Recognition of Brucella MsrB by an antibody Fv

A methionine projects from one strand of the target, the peptide methionine sulfoxide reductase MsrB of Brucella melitensis biotype 1. In the starting design, side chains from both antibody domains gathered around its flexible, nonpolar thioether. Every structure here was predicted, and every binding outcome was inferred from such models without measurement.

Target sequence: MKYQKSAEAIAKLSAEQYRVTQENGTERPGTGEYLYNKEPGIYVDIVSGEPLFASSDKYESHCGWPSFTKPIERANVTELTDMSHGMVRTEVRSAHGDSHLGHVFPDGPVDRGGLRYCINSASLRFVPKDRMEAEGYGDYLDQVEG

Starting design: VH: QVQLQESGPGLVKPSETLSLTCTVSGFSIRRYLWHWVRQAPGKGLEWLGVISSKGTTRYNTPFTSRLTISVDTSKNQFSLKLSSVTAADTAVYYCARLPLGALDHWGQGTLVTVSS VL: EIVLTQSPDFQSVTPKEKVTITCRASQSVEMYLHWYQQKPDQSPKLLIKHVSRLESGIPSRFSGSGSGTDFTLTINSLEAEDAATYYCQQGKSVRVTFGQGTKLEIK

The two are predicted to dock like this:
Amino acid sequence: MKYQKSAEAIAKLSAEQYRVTQENGTERPGTGEYLYNKEPGIYVDIVSGEPLFASSDKYESHCGWPSFTKPIERANVTELTDMSHGMVRTEVRSAHGDSHLGHVFPDGPVDRGGLRYCINSASLRFVPKDRMEAEGYGDYLDQVEG
Amino acid sequence: QVQLQESGPGLVKPSETLSLTCTVSGFSIRRYLWHWVRQAPGKGLEWLGVISSKGTTRYNTPFTSRLTISVDTSKNQFSLKLSSVTAADTAVYYCARLPLGALDHWGQGTLVTVSS
Amino acid sequence: EIVLTQSPDFQSVTPKEKVTITCRASQSVEMYLHWYQQKPDQSPKLLIKHVSRLESGIPSRFSGSGSGTDFTLTINSLEAEDAATYYCQQGKSVRVTFGQGTKLEIK
Repeated sequence: MKYQKSAEAIAKLSAEQYRVTQENGTERPGTGEYLYNKEPGIYVDIVSGEPLFASSDKYESHCGWPSFTKPIERANVTELTDMSHGMVRTEVRSAHGDSHLGHVFPDGPVDRGGLRYCINSASLRFVPKDRMEAEGYGDYLDQVEG
Repeated sequence: QVQLQESGPGLVKPSETLSLTCTVSGFSIRRYLWHWVRQAPGKGLEWLGVISSKGTTRYNTPFTSRLTISVDTSKNQFSLKLSSVTAADTAVYYCARLPLGALDHWGQGTLVTVSS
Repeated sequence: EIVLTQSPDFQSVTPKEKVTITCRASQSVEMYLHWYQQKPDQSPKLLIKHVSRLESGIPSRFSGSGSGTDFTLTINSLEAEDAATYYCQQGKSVRVTFGQGTKLEIK
């Protein structure tokens, strides 16, 4: 299955989803739909549907946004490093949907790779474990707890 | 796998311009910050400057008037030019990439000698 | 400019002993402190990133610790192949800086 950005997918975005994914916005901390979601499943790009993160890699960082230790599929996440504020900032985008996702930082749990993917809920759609096969994500079931 | 390789002349005359190119393979140059570092014989590491995938640069202060770093994303390359060189610019020159603040991959280094 | 000061500059060491190298930053670099090993005629090699995270393929006898401004590289049981020059580097600022280096030699 090839994932891509489509006009139909863009047309379905809410104003907040559009601002975040298409205009590099950041959702207000503490407000994201998936911030406290603990259900087993995966998070896919709201635009392309490409798989991005697994619930098993989600953790509570207390930063105000959903946080993950690694992407479920590294090829689906791209990094754009920028110096615009005198500091090193690393933006994370979906590779096929070209959606702004958030940023990655080196202050994550050391025993889980040391990285914190700090991701906007507005860029994601959650697929619960029991719906993964039906939606074509069966290949990722072994990466989901429960 | 990421590989970086420096290329350019190994001998440069005083007052001329030192010119080097770093060719990146195995990864897109668009993903990281790209650095030039040099090391004079028997000395420590000296950072020269950095370029982003968007072409934004920062240079070490002593080199601000002489150093130009550029990027060519279509060739997956970035380059260094250091003008008005003297014997003090004799060094091994390295290119390196910087994910999350660490220089995790370095080129093999190329010795550039500044001599008449 | 963030200045990194290493100690010692030079150390002659006996195999199998524990070696400690320190790096002090002139201001906080948070977790953006990294360690490199450089053998003669070779490029620097990343050993430890973000204070304590071992790079893939680096022996477990190497470890890193510290926070903020004070950092330590430890070699728990020195081997002959560990004779090299070691550098710390900060990457909190886009203007990268290195420590002056610590040379380890085998007695």

That methionine, Met83, lay near Thr81 and Val88, and the site extended across Val104 to loop residues that included Pro106 and Gly113. Antibody residues are marked heavy-chain or light-chain, and unmarked residues belong to the target. Numbering is sequential along each chain and follows no antibody convention. Each candidate was compared with its parent, the best design up to that point.

1. Heavy-chain arginine 58 to lysine was paired with heavy-chain leucine 98 to glutamate. The arginine, in CDR-H2, had rested against Met83, and the leucine, in CDR-H3, against Val88. The calculation strongly disfavored this candidate. No reliable pose emerged. Placing a carboxylate beside a valine was a plausible cause, although neither replacement was tested alone.

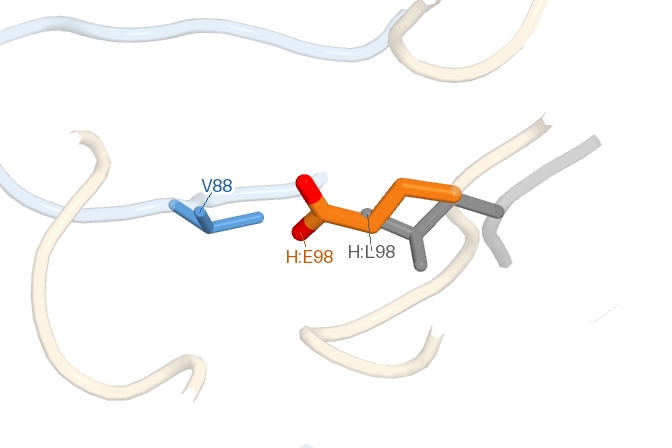
Heavy-chain leucine 98 to glutamate is shown beside Val88, with the old side chain gray, the new one orange and target residues blue. Throughout, dashed lines are the polar contacts of just the one model drawn; only those that persist from model to model count as bonds in the text.

2. Heavy-chain lysine 54 to arginine altered a CDR-H2 residue that had no consistent contact with the target. The candidate ranked about level with the parent, which was retained. The arginine formed a salt bridge with Asp82, but the cost of desolvating and ordering the charged groups may have offset their attraction.

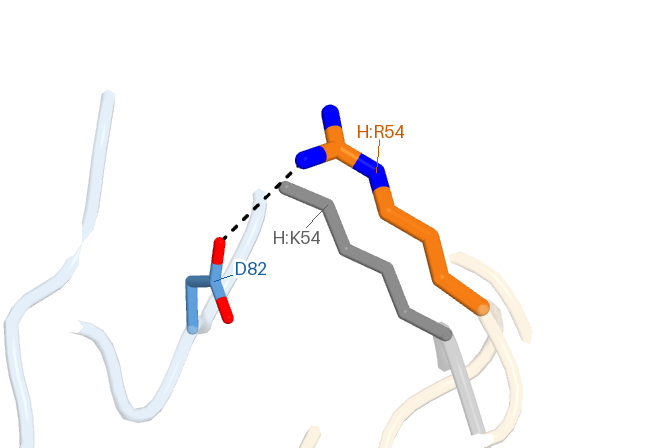
Heavy-chain lysine 54 to arginine is shown with Asp82.

3. Light-chain lysine 92 to phenylalanine and light-chain valine 94 to threonine were made together in CDR-L3. The lysine had touched Met87, and the valine Met83, Gly86, Met87 and Val88. The pair was predicted to diminish binding. Both new residues kept those partners, and the threonine added hydrogen bonding to the Gly86 backbone. A hydroxyl may have suited these nonpolar surroundings poorly, though the phenylalanine could also have been responsible.

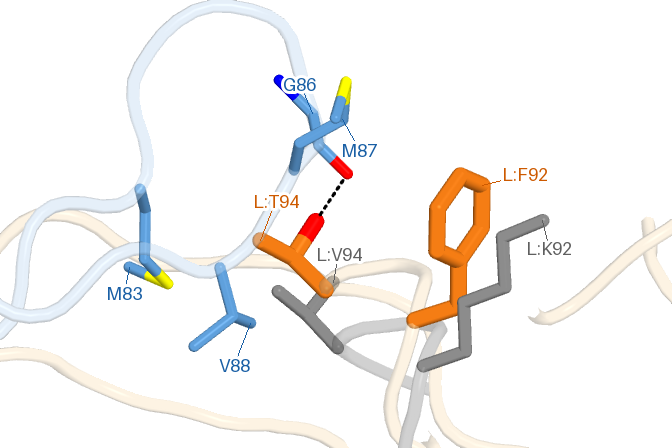
Light-chain valine 94 to threonine and lysine 92 to phenylalanine appear with Met83, Gly86, Met87 and Val88.

4. Light-chain methionine 31 to isoleucine changed a CDR-L1 residue lying against Pro106 and Asp107. Predicted binding was essentially unchanged, and the parent stayed. Isoleucine met the same residues while contacts elsewhere were both gained and lost, which suggested that this spot had no particular need for a thioether.

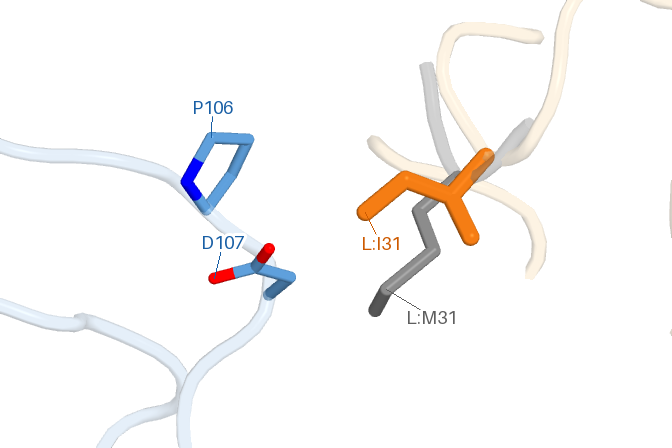
Light-chain methionine 31 to isoleucine is drawn beside Pro106 and Asp107.

5. Light-chain methionine 31 to valine altered the same contact with Pro106 and Asp107. This candidate ranked higher and became the parent. Valine kept both partners, while light-chain Lys92 eased away from Met87. A short, rigid side chain may have fitted at less cost, but the contacts did not explain why valine differed from isoleucine.

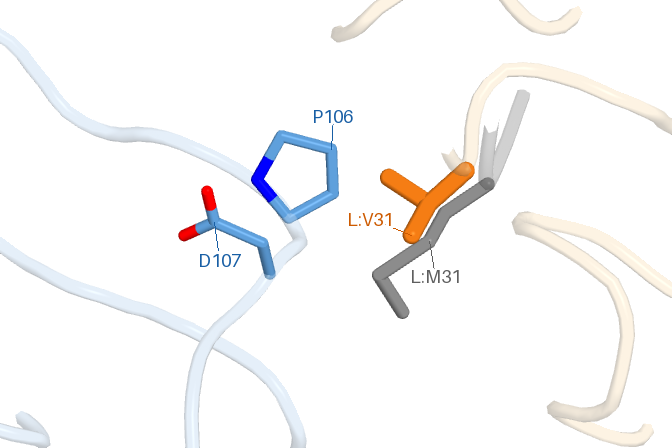
Light-chain methionine 31 to valine is drawn beside Pro106 and Asp107.

6. Heavy-chain isoleucine 51 to methionine, in CDR-H2, accompanied light-chain lysine 92 to isoleucine. The former position had only grazed Met83, and the latter Met87 and Val88. The calculation showed no real preference, so neither replacement was kept. Both new side chains remained peripheral, probably too far out to bury much surface.

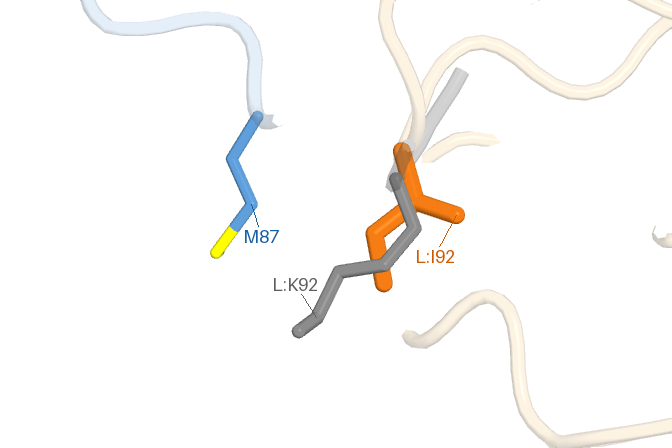
Light-chain lysine 92 to isoleucine appears with Met87.

7. Heavy-chain leucine 33 to methionine, in CDR-H1, was combined with heavy-chain leucine 100 to threonine, in CDR-H3. The first leucine had nestled among Thr81, Met83 and Val88, and the second had covered Val104. The candidate ranked far lower. It could not be placed on the target with confidence. Disturbing both nonpolar patches, with a more flexible residue at one and a smaller, polar residue at the other, was the likely cause, but their shares remained unknown.

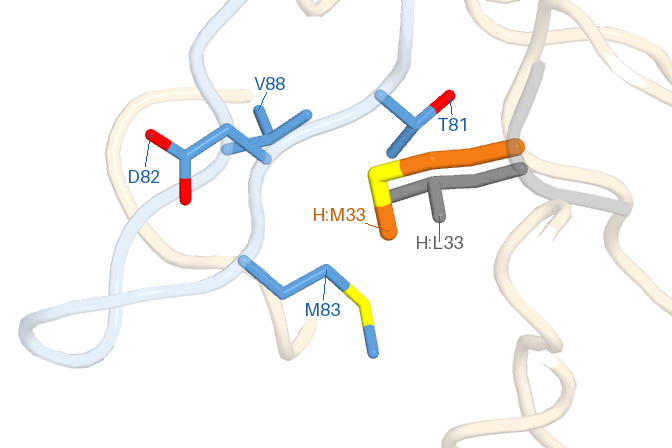
Heavy-chain leucine 33 to methionine is shown among Thr81, Asp82, Met83 and Val88.

8. Heavy-chain leucine 98 to isoleucine moved the branch point of a side chain that had touched Val88. The ranking hardly moved, and leucine was retained. Isoleucine made no persistent target contact, while heavy-chain Lys54 gained a salt bridge to Asp82. The Val88 contact thus seemed dispensable, and any harm from the earlier glutamate more likely arose from its charge.

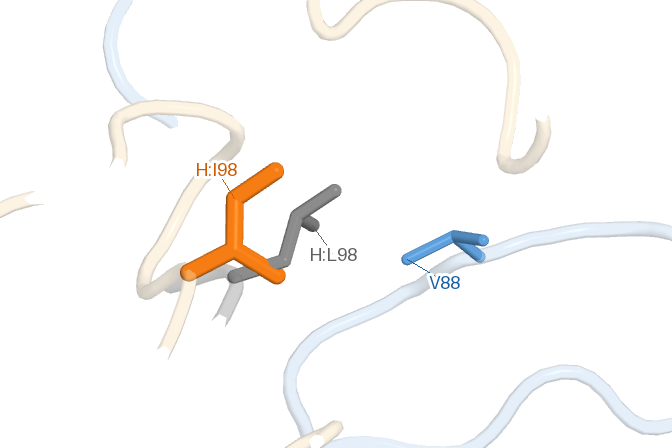
Heavy-chain leucine 98 to isoleucine is drawn next to Val88.

9. Light-chain serine 93 to leucine enlarged a CDR-L3 residue that had brushed Gly86. The replacement was neither favored nor disfavored by the calculation and was set aside. Leucine reached Met87, but packing at Val88 and Gly113 was lost elsewhere, perhaps cancelling the benefit.

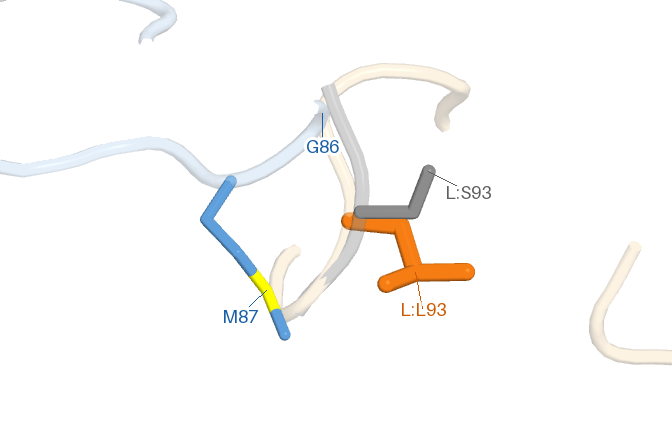
Light-chain serine 93 to leucine appears with Gly86 and Met87.

10. Heavy-chain tyrosine 32 to threonine, in CDR-H1, came with light-chain serine 93 to glycine. The tyrosine had made glancing contact with Glu79 and Thr81, and the serine with Gly86. Together they were predicted to boost binding, and both were carried forward. The threonine only skimmed Thr81 and the glycine Val88, while heavy-chain Arg31 settled against Leu80. Smaller residues may have let the loops seat more comfortably, but neither replacement could be credited alone.

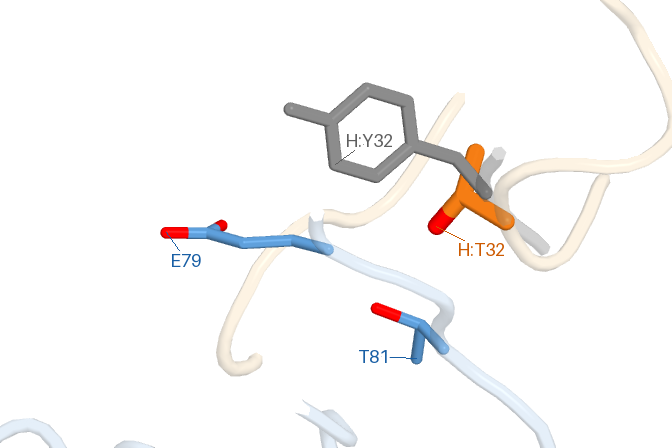
Heavy-chain tyrosine 32 to threonine is shown with Glu79 and Thr81.

11. Heavy-chain arginine 31 to asparagine shortened a CDR-H1 residue that leaned on Leu80 and shared a backbone-to-backbone hydrogen bond with Thr81. The candidate ranked lower than the parent. Both interactions survived, so they did not explain the decline. A short polar amide may have been a poorer neighbor for Leu80 than the aliphatic stem of arginine.

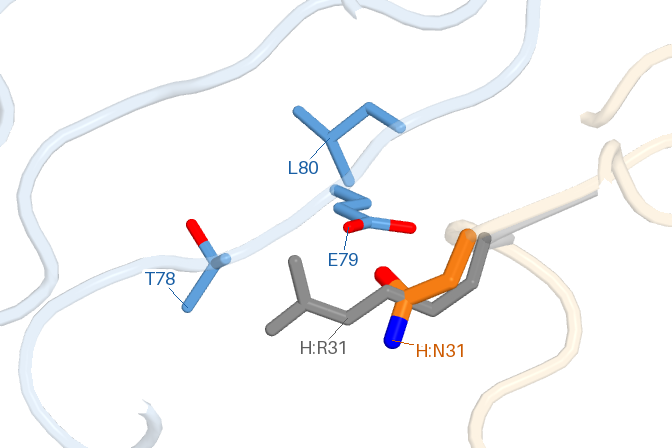
Heavy-chain arginine 31 to asparagine is drawn beside Thr78, Glu79 and Leu80.

12. Heavy-chain threonine 32 to histidine put a ring where there had been only light contact with Thr81. Modelled binding stayed about the same, and threonine remained. Histidine sat more closely against Thr81, which suggested that extra contact at this position was worth little.

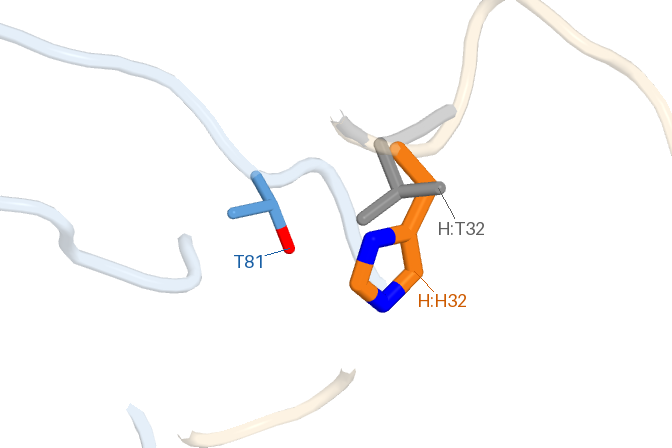
Heavy-chain threonine 32 to histidine appears next to Thr81.

13. Heavy-chain arginine 31 to leucine removed the charge from the residue that met Leu80 and the Thr81 backbone. The candidate ranked alongside the parent without displacing it. Leucine preserved both interactions. Taken with the asparagine result, this implied that aliphatic character mattered more here than positive charge.

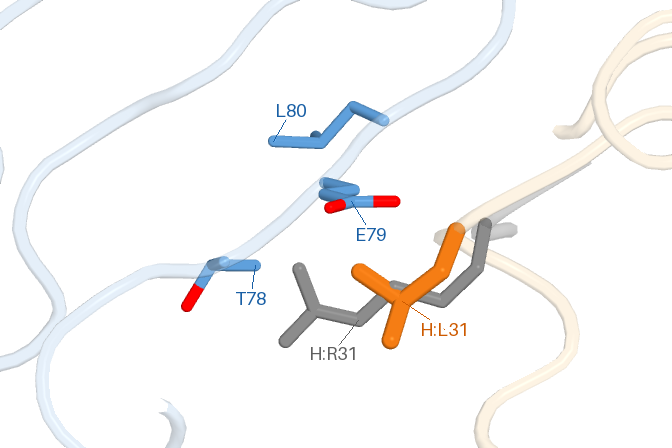
Heavy-chain arginine 31 to leucine is shown with Thr78, Glu79 and Leu80.

14. Light-chain arginine 53 to phenylalanine replaced a CDR-L2 side chain that had hydrogen-bonded to the backbone of Gly113. The calculation favored this candidate, and it became the parent. The ring gave up the hydrogen bond and lay across Val110, Gly113 and Gly114. Glycines leave their flat peptide groups accessible, so this loop probably offered a good seat for an aromatic face.

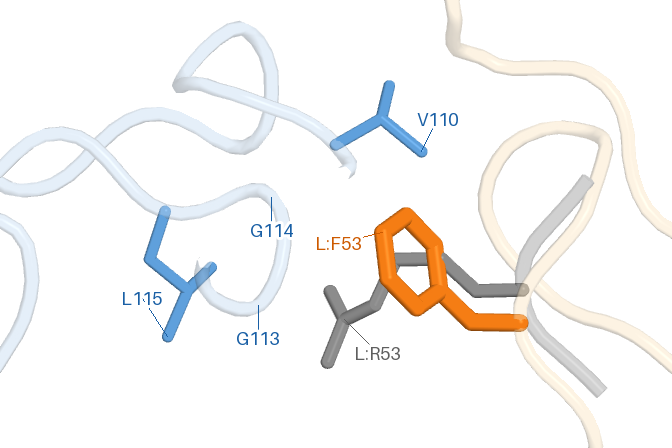
Light-chain arginine 53 to phenylalanine is drawn with Val110, Gly113, Gly114 and Leu115.

15. Heavy-chain arginine 31 to leucine was repeated in the new parent, where the arginine still engaged Leu80 and Thr81. Again the predicted effect was negligible, and arginine stayed. Leucine held the backbone hydrogen bond but lost Leu80, and the salt bridge from heavy-chain Lys54 to Asp82 lapsed. Neither lost contact seemed essential, although light-chain Val94 regained Met87 and may have compensated.

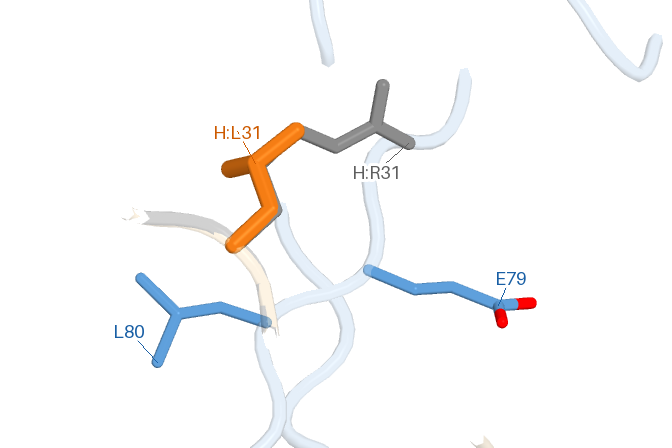
Heavy-chain arginine 31 to leucine appears beside Glu79 and Leu80.

16. Light-chain tyrosine 32 to isoleucine exchanged a CDR-L1 ring that had rested on Pro106. The replacement was predicted to diminish binding. Isoleucine still reached the proline, while light-chain Val94 traded Val88 for Met87. Aromatic faces interact well with the ring hydrogens of proline, and a branched aliphatic group probably could not reproduce that fit.

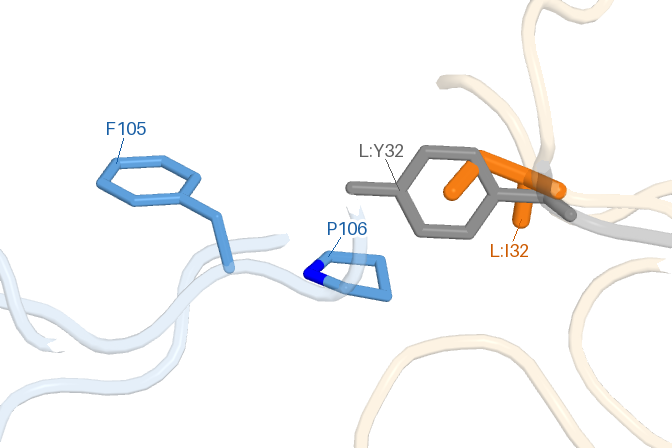
Light-chain tyrosine 32 to isoleucine is shown with Phe105 and Pro106.

17. Heavy-chain threonine 56 to tyrosine, in CDR-H2, was joined by light-chain phenylalanine 53 to serine. The threonine had flanked Met83, and the phenylalanine had covered Val110, Gly113 and Gly114. This combination was disfavored by the calculation. Tyrosine scarcely reached Met83, and serine had no lasting hold on the target. Uncovering the glycine loop was a likely cause, though the tyrosine may have contributed.

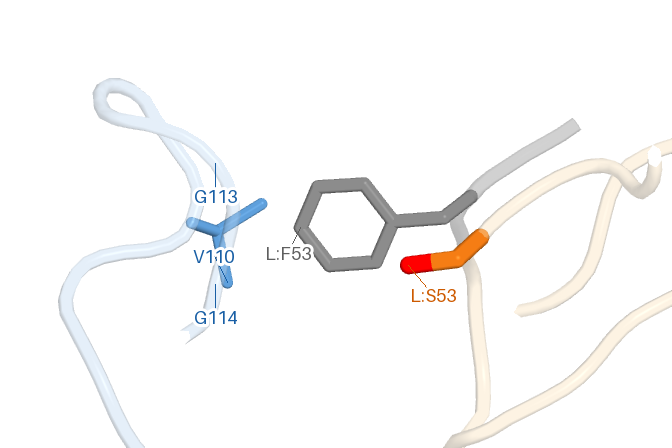
Light-chain phenylalanine 53 to serine is drawn with Val110, Gly113 and Gly114.

18. Heavy-chain threonine 57 to tyrosine enlarged a CDR-H2 residue at the fringe of Met83. The candidate ranked about even with the parent and was not adopted. The tyrosine remained equally marginal, probably because its ring pointed away from the interface, and heavy-chain Leu100 slipped off Val104.

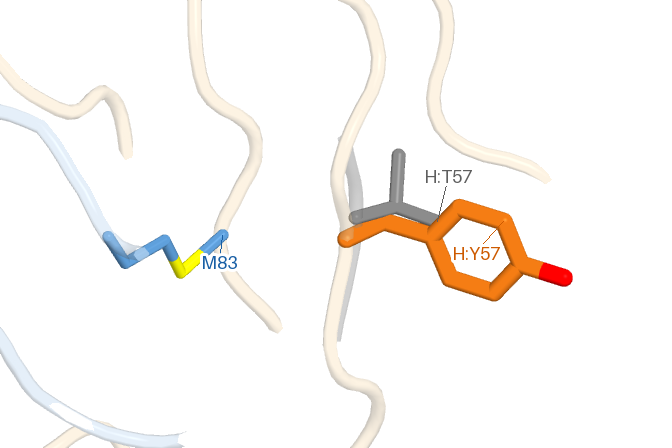
Heavy-chain threonine 57 to tyrosine appears beside Met83.

Candidate 14 was the best design overall. It carried heavy-chain tyrosine 32 to threonine together with the light-chain replacements methionine 31 to valine, arginine 53 to phenylalanine and serine 93 to glycine. It ranked far higher than the starting design, and its interface was predicted with confidence.

Final design: VH: QVQLQESGPGLVKPSETLSLTCTVSGFSIRRTLWHWVRQAPGKGLEWLGVISSKGTTRYNTPFTSRLTISVDTSKNQFSLKLSSVTAADTAVYYCARLPLGALDHWGQGTLVTVSS VL: EIVLTQSPDFQSVTPKEKVTITCRASQSVEVYLHWYQQKPDQSPKLLIKHVSFLESGIPSRFSGSGSGTDFTLTINSLEAEDAATYYCQQGKGVRVTFGQGTKLEIK

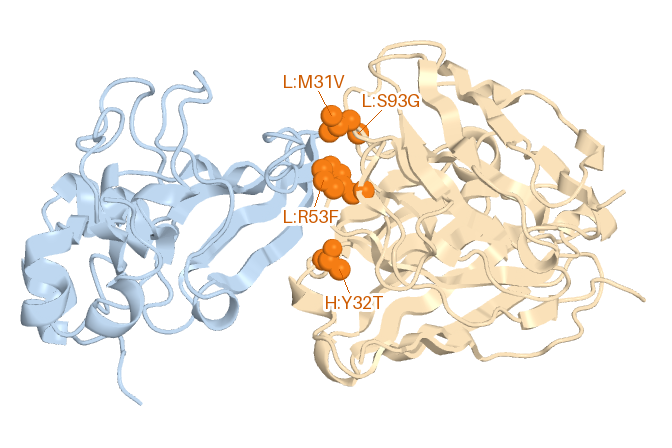
The whole final complex is shown with the target pale blue, the binder pale orange and the side chains that differ from the start as orange spheres.

The predictions favored a largely nonpolar binding surface. On the strands, heavy-chain Leu33, Val50 and Thr56 and light-chain Val94 surrounded Met83, with the leucine and the light-chain valine also reaching Val88, while heavy-chain Leu100 met Val104. Heavy-chain position 31 bonded to Thr81 through its backbone and accepted arginine or leucine. On the target's loops, the calculation preferred aromatic rings, with light-chain Tyr32 on Pro106 and light-chain Phe53 across Val110, Gly113 and Gly114, along with a compact valine at light-chain position 31. Small residues at heavy-chain position 32 and light-chain position 93 were favored as a pair, although histidine served about as well at the former.

Extra bulk at the rim and a salt bridge to Asp82 brought no clear predicted gain. The predictions argued against losing either light-chain ring and against asparagine at heavy-chain position 31. Less certainly, because these replacements came only in pairs, they also argued against methionine at heavy-chain position 33 and against charged or polar substitutes for heavy-chain Leu98, heavy-chain Leu100 and light-chain Val94.